# Shaping an antibody against a BTB domain-containing protein

A glutamate sits on a helix of our target, a BTB domain-containing protein from Cellia, and the starting antibody Fv surrounds it with positive charges and a tyrosine. From that design we try one mutant at a time, each built on the current lead. Every structure here is computed, and every gain or loss in binding is a model's prediction rather than a measurement.

The target: MCKGFHSLQRDGQMVDVTIAAGGKIFKAHKLVLSVCSPYFQKIFLEHPSQHPILFMTDVNSHHMAGLLDFMYSGQVNVKYEDLPNFLKVAEALQVKGLHGEVGSLPVRTRRR

The starting Fv: VH: EVQLQQSGAELVKPGASVKLSCTSSGFTISRYFIQWVKQRPEEGLEWIGRIHSGIGYTKYDPKFQGKATITVDTSSNTAYLQLNSLTSEDTALYYCTRGTRKKGVLFAYWGQGTLVTVSA VL: DIQMTQSPASLSASVGETVTITCRASGNIDGYLSWFQQKQGKSPQLLVYSASNLADGVPSRFSGSGSGTQYSLKINSLQPEDFGTYYCQHYVILPFTFGGGTKLEIK

In silico complex, binder last:
Amino acid sequence: MCKGFHSLQRDGQMVDVTIAAGGKIFKAHKLVLSVCSPYFQKIFLEHPSQHPILFMTDVNSHHMAGLLDFMYSGQVNVKYEDLPNFLKVAEALQVKGLHGEVGSLPVRTRRR
Amino acid sequence: EVQLQQSGAELVKPGASVKLSCTSSGFTISRYFIQWVKQRPEEGLEWIGRIHSGIGYTKYDPKFQGKATITVDTSSNTAYLQLNSLTSEDTALYYCTRGTRKKGVLFAYWGQGTLVTVSA
Amino acid sequence: DIQMTQSPASLSASVGETVTITCRASGNIDGYLSWFQQKQGKSPQLLVYSASNLADGVPSRFSGSGSGTQYSLKINSLQPEDFGTYYCQHYVILPFTFGGGTKLEIK
Repeated sequence: MCKGFHSLQRDGQMVDVTIAAGGKIFKAHKLVLSVCSPYFQKIFLEHPSQHPILFMTDVNSHHMAGLLDFMYSGQVNVKYEDLPNFLKVAEALQVKGLHGEVGSLPVRTRRR
Repeated sequence: EVQLQQSGAELVKPGASVKLSCTSSGFTISRYFIQWVKQRPEEGLEWIGRIHSGIGYTKYDPKFQGKATITVDTSSNTAYLQLNSLTSEDTALYYCTRGTRKKGVLFAYWGQGTLVTVSA
Repeated sequence: DIQMTQSPASLSASVGETVTITCRASGNIDGYLSWFQQKQGKSPQLLVYSASNLADGVPSRFSGSGSGTQYSLKINSLQPEDFGTYYCQHYVILPFTFGGGTKLEIK
């Protein structure tokens, strides 16, 4: 993944989709989400809009932030006790490349 | 070295259930997914599902939802595959498999396979 | 779900020949593809991961290539130990699926 996309996303530059999850608002790029997730790609192709707003009812803000970090940077920190729930969300959103071995994935876990 | 030792062949009647085991040696399984693969001669290989051995998280191919249940006992380093409501379609060789920590290597170590024969 | 279509289903070749086996995915799998070899009566063995990376101990006469939805396994200078069945398998998203297999037989 190009390093520059994550900076643009964090700075809200050239963003064209808004995601509401767990009471927080995230802005992102449809192209990045579509490349990283067939789930998002289908939504954007079936509902072409300049700036759609997506409401993610069963995704808390921490999981959505983590998924965006993974899609943009290939890495994310997830607490060990939260890993099952994070993986469920990742699978529901069909996030590519997150479904391998935990130790072989660019996912850092924290045990506290 | 890393080995996956599977339980012996099973001969079972239609409608019954069977529970297959896969015991790991050489490493503890708690940090790995243990995956199960079905092989029928005419159908090739089919991914059944997997369990993260340390946290108990499971995922199945939709075709095996309700048919298969994957569990793990970390104290015995053993994963299990339970098959319910057996029919002749379930007659197959069943493998357990594990990856490595190398990115993209998800199916590196394979058990020897357990033959399940469903016969009236 | 992503379907893997593998061709040919069977192939006869002589020792020393070069063969190519292909896999087509029903959706973009972005190089998240493995190749396996299975000899008669044995468990599958990993040959290639990430489309083009050889697994440890695999001879350099094996090579994987491809991108997007189209992938190939090439075997140069076939050896007697190369005969068996070959499977491709994607791991881009769940569920993981295998191709139907290619049985490589000696002629």

Numbering runs sequentially along each chain. Antibody residues carry a VH or VL label, and all others belong to the target.

That glutamate is Glu91, which forms salt bridges with VH Arg50 and VH Lys59. Nearby, VH Ile55 rests against Tyr80, Leu83 and Pro84, while VL reaches the target loop around Lys96.

## VH Tyr32→Leu/Tyr57→Ile

Problem: What happens when aliphatic side chains replace tyrosines in CDR-H1 and CDR-H2?

Solution: The mutant comes out far behind in the prediction, and the model cannot place it reliably. VH Tyr32 has no stable contact to lose, but VH Tyr57 lies against Leu87 and Lys88 and hydrogen-bonds to Glu91. Isoleucine cannot make that bond, a plausible cost, though the mutations are not tested separately.

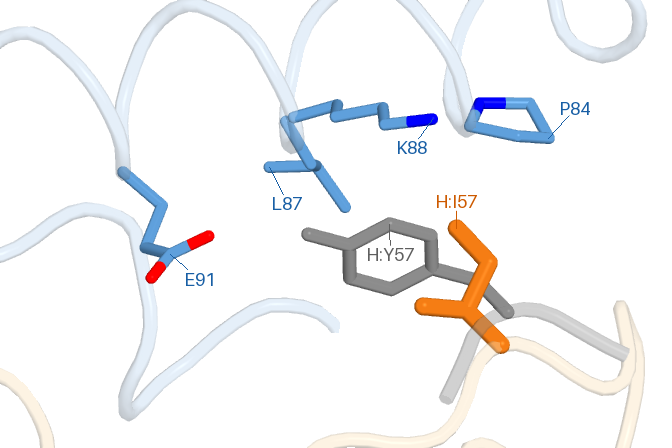
VH Tyr57→Ile near target Leu87, Lys88 and Glu91, with the old side chain gray, the new one orange and target residues blue. Dashes in these pictures mark polar contacts in a single prediction; the discussion ignores those that don't recur across predictions.

## VH Arg50→Lys/Tyr57→Arg

Problem: How does CDR-H2 fare with a different set of basic residues?

Solution: This one lands far behind in the prediction, with no dependable binding geometry. In the lead, VH Arg50 engages both Glu91 and the His99 backbone. Lysine keeps the charge but lacks the broad guanidinium group that may allow this, and VH Arg57 gives up the aromatic ring beside Leu87. Either could be responsible.

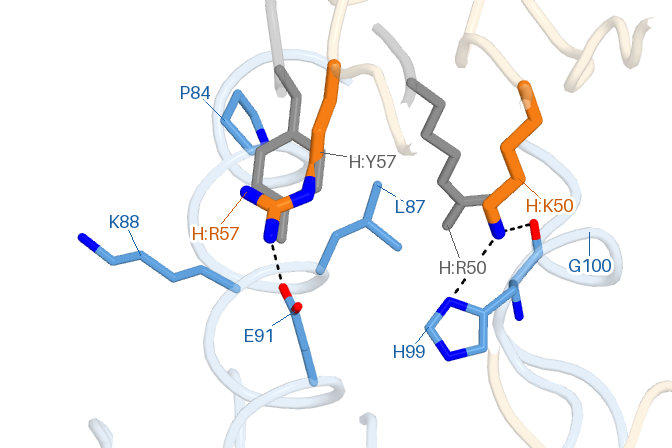
VH Arg50→Lys/Tyr57→Arg with target Leu87, Lys88, Glu91 and His99.

## VH Gly54→Ser/Ile55→Met/VL Asn28→Lys

Problem: What comes of changing the tip of CDR-H2 along with CDR-L1?

Solution: The prediction puts the mutant level with the current lead, which stays. VH Ser54 hydrogen-bonds to Tyr80, as the glycine backbone does. VH Met55 keeps Tyr80 and Pro84 but loses Leu83, and VL residue 28 only grazes Lys96 either way. Similar contacts seem to be reachable with slightly different side chains.

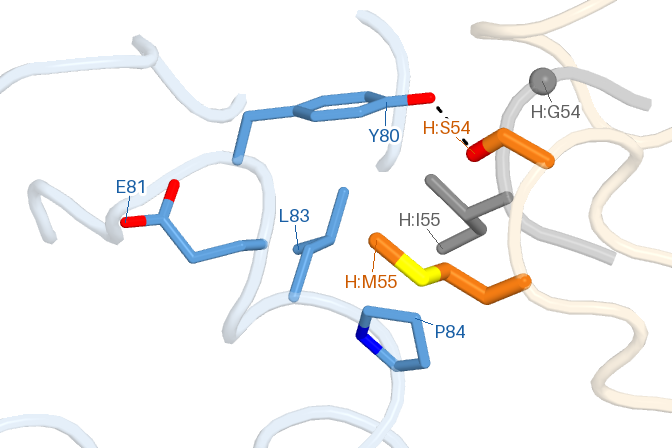
VH Gly54→Ser/Ile55→Met beside target Tyr80, Leu83 and Pro84.

## VH His52→Gly

Problem: What does removing this CDR-H2 side chain do?

Solution: It comes out ahead in the prediction and becomes the current lead. VH His52 only brushes Val102, and the glycine hardly meets Leu105, but the antibody shifts on the target. VH Arg31 gains a backbone hydrogen bond with Leu105, VH Tyr32 meets Ser104, and VH Phe33 reaches Leu105. The histidine's bulk probably keeps CDR-H1 and this target loop apart.

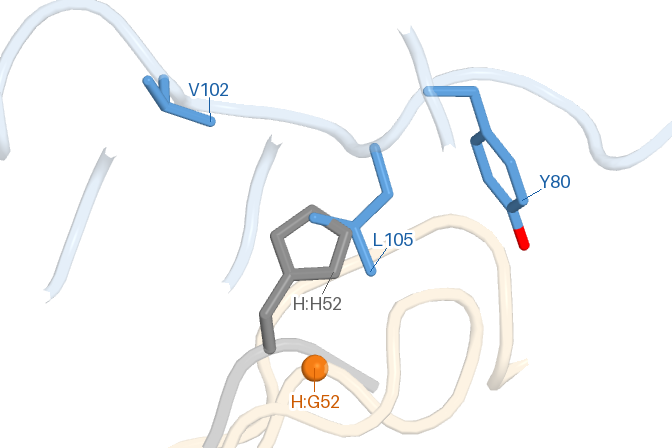
VH His52→Gly with target Tyr80, Val102 and Leu105.

## VH Tyr32→Phe/VL Ile93→Leu/Leu94→Phe

Problem: What follows from dropping a hydroxyl in CDR-H1 and reshaping the hydrophobic residues of CDR-L3?

Solution: The mutant moves ahead in the prediction, and all three mutations carry forward. VH Phe32 keeps the Ser104 contact. VL Leu93 adds Pro38 to Gln94 and Lys96, and VL Phe94 sits against Glu91 and His99, as the leucine does. VH Tyr57 picks up hydrogen bonds to Glu91 and His99, while VH Arg50 loses one to His99. A closer fit may explain the gain, but no mutation can claim it alone.

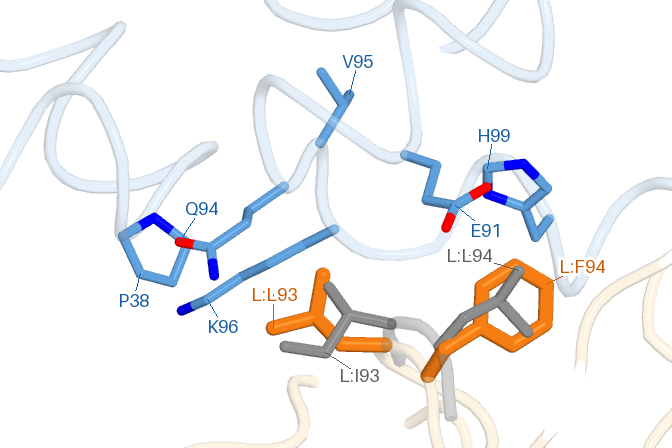
VL Ile93→Leu/Leu94→Phe among target Pro38, Glu91, Gln94, Lys96 and His99.

## VH Gly56→Asp

Problem: Does a negative charge at this CDR-H2 position matter?

Solution: The prediction is essentially a tie, so the current lead stands. Neither glycine nor aspartate makes a lasting contact with the target, which suggests the new charge has nothing to act on.

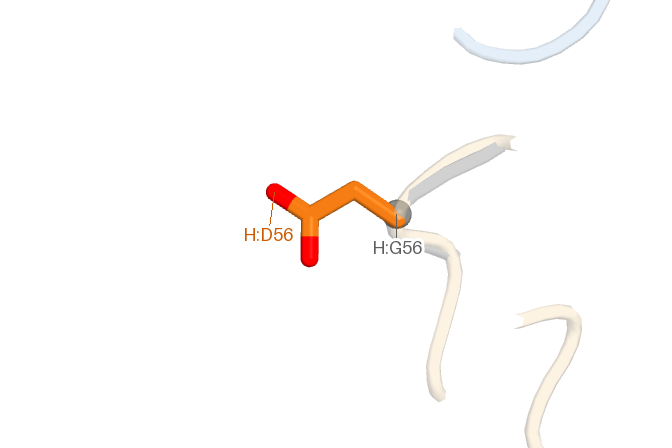
VH Gly56→Asp, with no target residue close enough to draw.

## VH Arg31→Glu/Gly56→Asp/VL Gly31→Ser

Problem: What if that aspartate comes with a charge reversal in CDR-H1 and a serine in CDR-L1?

Solution: Predicted binding stays about level, and the lead is unchanged. VH residue 31 bonds to Leu105 backbone to backbone, which glutamate does just as arginine does. VH Asp56 and VL Ser31, like the glycines they replace, stay clear of the target.

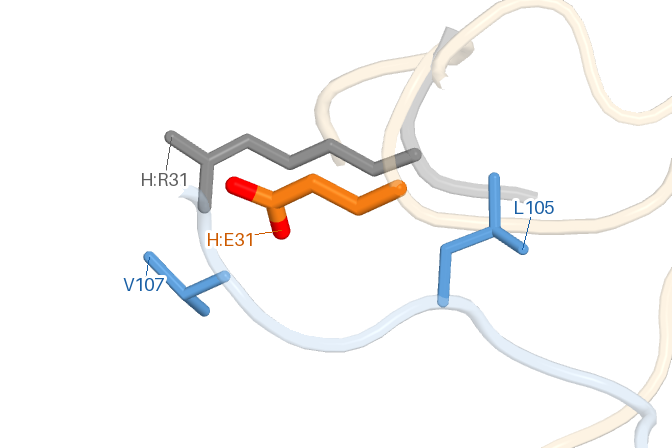
VH Arg31→Glu near target Leu105 and Val107.

## VH Phe33→Val/VL Tyr32→Ser/Leu93→Tyr

Problem: How does the design respond to smaller residues in CDR-H1 and CDR-L1 and a larger one in CDR-L3?

Solution: It falls far behind in the prediction, and no convincing complex emerges. In the lead, VH Phe33 covers Val102, Gly103 and Leu105, and VL Tyr32 lies over Gly97. Valine and serine offer much less surface, while VL Tyr93 may crowd the space by Pro38, Gln94 and Lys96. The three effects cannot be separated.

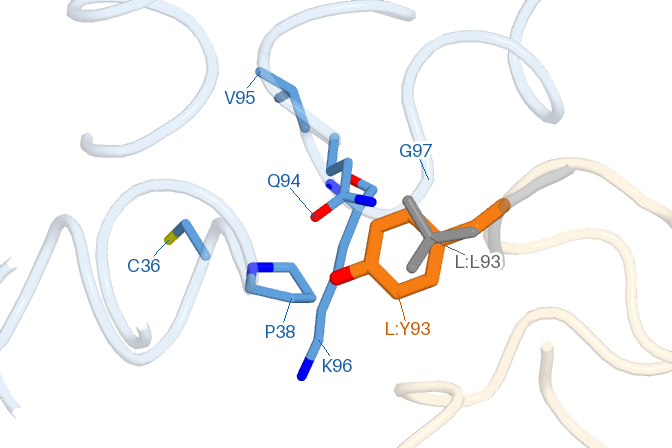
VL Leu93→Tyr, overlaid on the current lead's pose, with target Pro38, Gln94 and Lys96.

## VH Arg31→Pro/Phe33→Leu

Problem: What do a proline and a leucine do to CDR-H1?

Solution: The prediction leaves this mutant far behind. VH Pro31 loses the backbone bond to Leu105 and only skims Tyr80 and Val107. VH Leu33 keeps Val102 but loses Leu105 and Gly103, backbone bond included. Proline's constrained backbone, the missing aromatic ring or both may undo the pairing with this target loop.

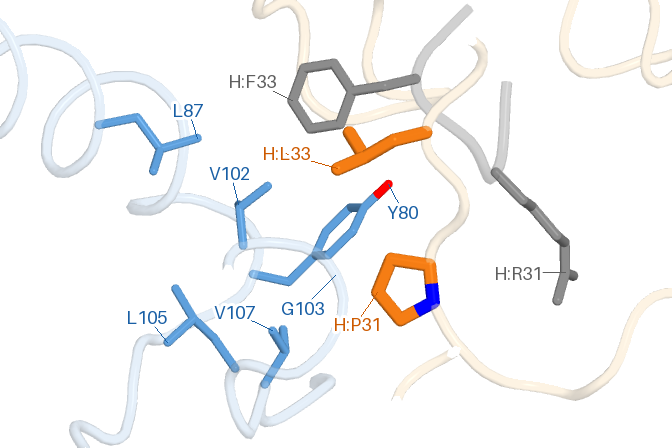
VH Arg31→Pro/Phe33→Leu with target Tyr80, Val102, Gly103, Leu105 and Val107.

## VH Gly56→Asp/Gly104→Arg

Problem: What happens when the CDR-H2 aspartate is paired with an arginine in CDR-H3?

Solution: The pair comes out ahead in the prediction, and both mutations enter the current lead. VH Gly104 has a backbone bond to Gly100. The arginine bonds to the Glu101 backbone instead, lies along that residue and forms a salt bridge with it. VL Asn28 also gains a backbone hydrogen bond to Lys96. VH Asp56 still makes no stable contact and is neutral alone, so the arginine is the likely source of the gain.

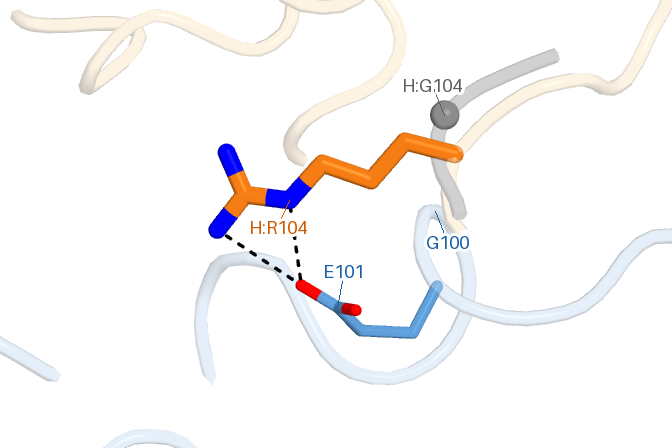
VH Gly104→Arg with target Gly100 and Glu101.

## VH Leu106→Phe/VL Asn28→Trp

Problem: What is the effect of adding aromatic rings to CDR-H3 and CDR-L1?

Solution: This mutant ends up far behind in the prediction. VH Leu106 nestles against Gly100, Val102 and Gly103, whereas phenylalanine keeps only Gly100. VL Trp28 loses the hydrogen bond to Lys96, and VH Arg104 loses its backbone bond to Glu101. One or both rings may be too bulky for a close approach.

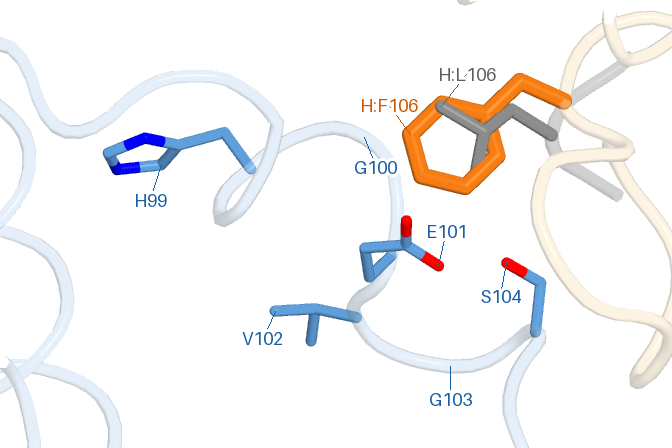
VH Leu106→Phe beside target Gly100, Glu101, Val102 and Gly103.

## VL Asp30→Thr

Problem: How does a neutral side chain compare with an acidic one in CDR-L1?

Solution: Threonine comes out behind in the prediction. VL Asp30 forms a salt bridge with Lys96, which the threonine scarcely reaches. The bonds from VL Asn28 to Lys96 and from the VH Arg104 backbone to Glu101 also disappear, so the charge pair probably steadies more than its own corner.

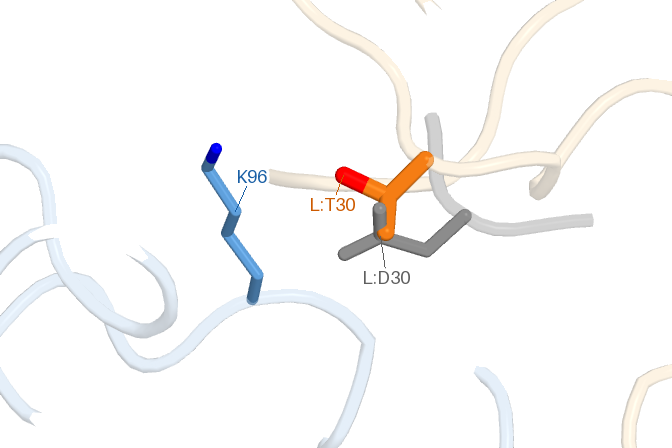
VL Asp30→Thr next to target Lys96.

## VH Arg101→His

Problem: What changes with a histidine near the start of CDR-H3?

Solution: The two designs run even in the prediction, and arginine stays. VH Arg101 has only a glancing contact with Ser104, while histidine rests against it and adds a hydrogen bond. The contacts do not explain why this brings no gain.

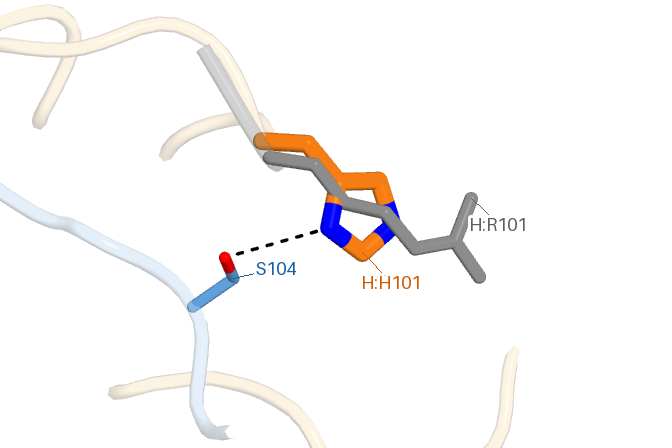
VH Arg101→His beside target Ser104.

## VH Phe32→Leu

Problem: How does leucine compare with phenylalanine at this CDR-H1 position?

Solution: Leucine trails in the prediction. It gives up the Ser104 contact, and its backbone bonds to Tyr80 instead. VH Arg31 and VH Phe33 both leave Leu105, the former for Tyr80 and a salt bridge with Glu81, the latter for Leu83. Since tyrosine also meets Ser104 once VH Gly52 is in place, an aromatic ring seems to help hold CDR-H1 along this loop.

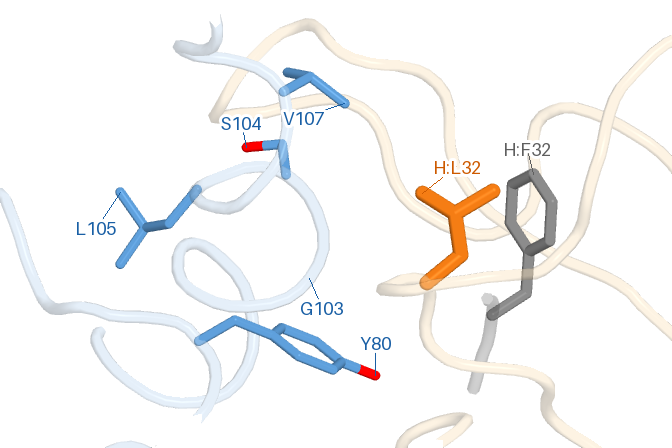
VH Phe32→Leu with target Tyr80, Ser104 and Leu105.

## VH Gly52→Thr/VL Phe94→Met/Phe96→Tyr

Problem: What results from a threonine in CDR-H2 together with new side chains in CDR-L3?

Solution: The mutant drops far behind in the prediction. The antibody repositions, and CDR-H1 loses its hold on Gly103, Ser104 and Leu105. VH Thr52 grazes Leu87 and Val102, VL Met94 meets Glu91 in place of His99, and VL residue 96 remains at the fringe of His99. A side chain at VH position 52 may again be in the way, though the VL mutations could contribute.

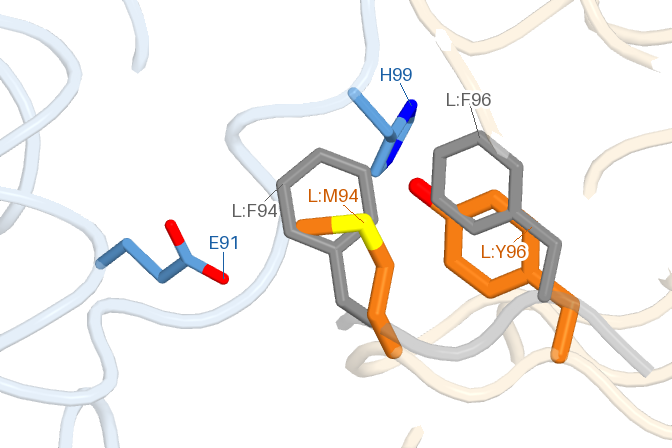
VL Phe94→Met/Phe96→Tyr with target Glu91 and His99.

## What this target wants

The best design carries VH Tyr32→Phe/His52→Gly/Gly56→Asp/Gly104→Arg and VL Ile93→Leu/Leu94→Phe. It comes out far ahead of the start in the prediction, with a confidently modelled interface.

Its sequence: VH: EVQLQQSGAELVKPGASVKLSCTSSGFTISRFFIQWVKQRPEEGLEWIGRIGSGIDYTKYDPKFQGKATITVDTSSNTAYLQLNSLTSEDTALYYCTRGTRKKRVLFAYWGQGTLVTVSA VL: DIQMTQSPASLSASVGETVTITCRASGNIDGYLSWFQQKQGKSPQLLVYSASNLADGVPSRFSGSGSGTQYSLKINSLQPEDFGTYYCQHYVLFPFTFGGGTKLEIK

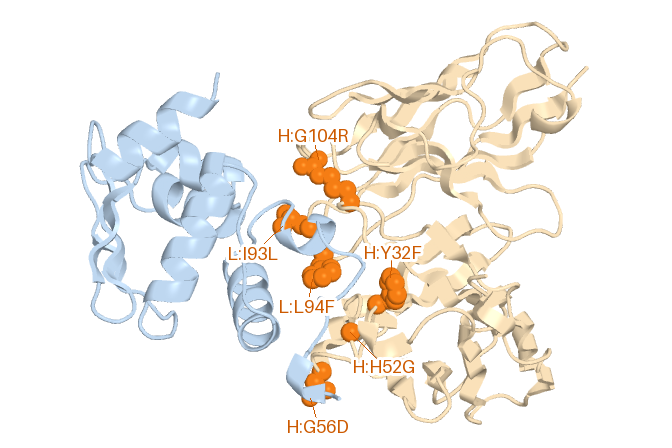
The whole final complex, with the target pale blue, the antibody pale orange and side chains that differ from the start as orange spheres.

The predictions favor a close fit along the target loop from Gly100 to Leu105. That means glycine at VH 52 to leave room, aromatic rings at VH 32 and 33, leucine at VH 106, and a backbone at VH 31 that can bond to Leu105.

They also favor matched charges: VH Arg104 for Glu101 and VL Asp30 for Lys96. The best design keeps VH Lys59 and VH Tyr57 on Glu91, VH Arg50 and VL Phe94 on His99, and VL Tyr32 over Gly97. Hydrophobic side chains at VH 55 and VL 93 cover the patches around Pro84 and Pro38.

Avoid a bulky residue at VH 52, leucine at VH 32 and loss of the charge at VL 30. Replacing VH Tyr57 or VH Phe33, proline at VH 31, and rings at VH 106 or VL 28 also look risky in the predictions, though these appear only in combined mutants. VH 56 and VH 101 tolerate the substitutions tried.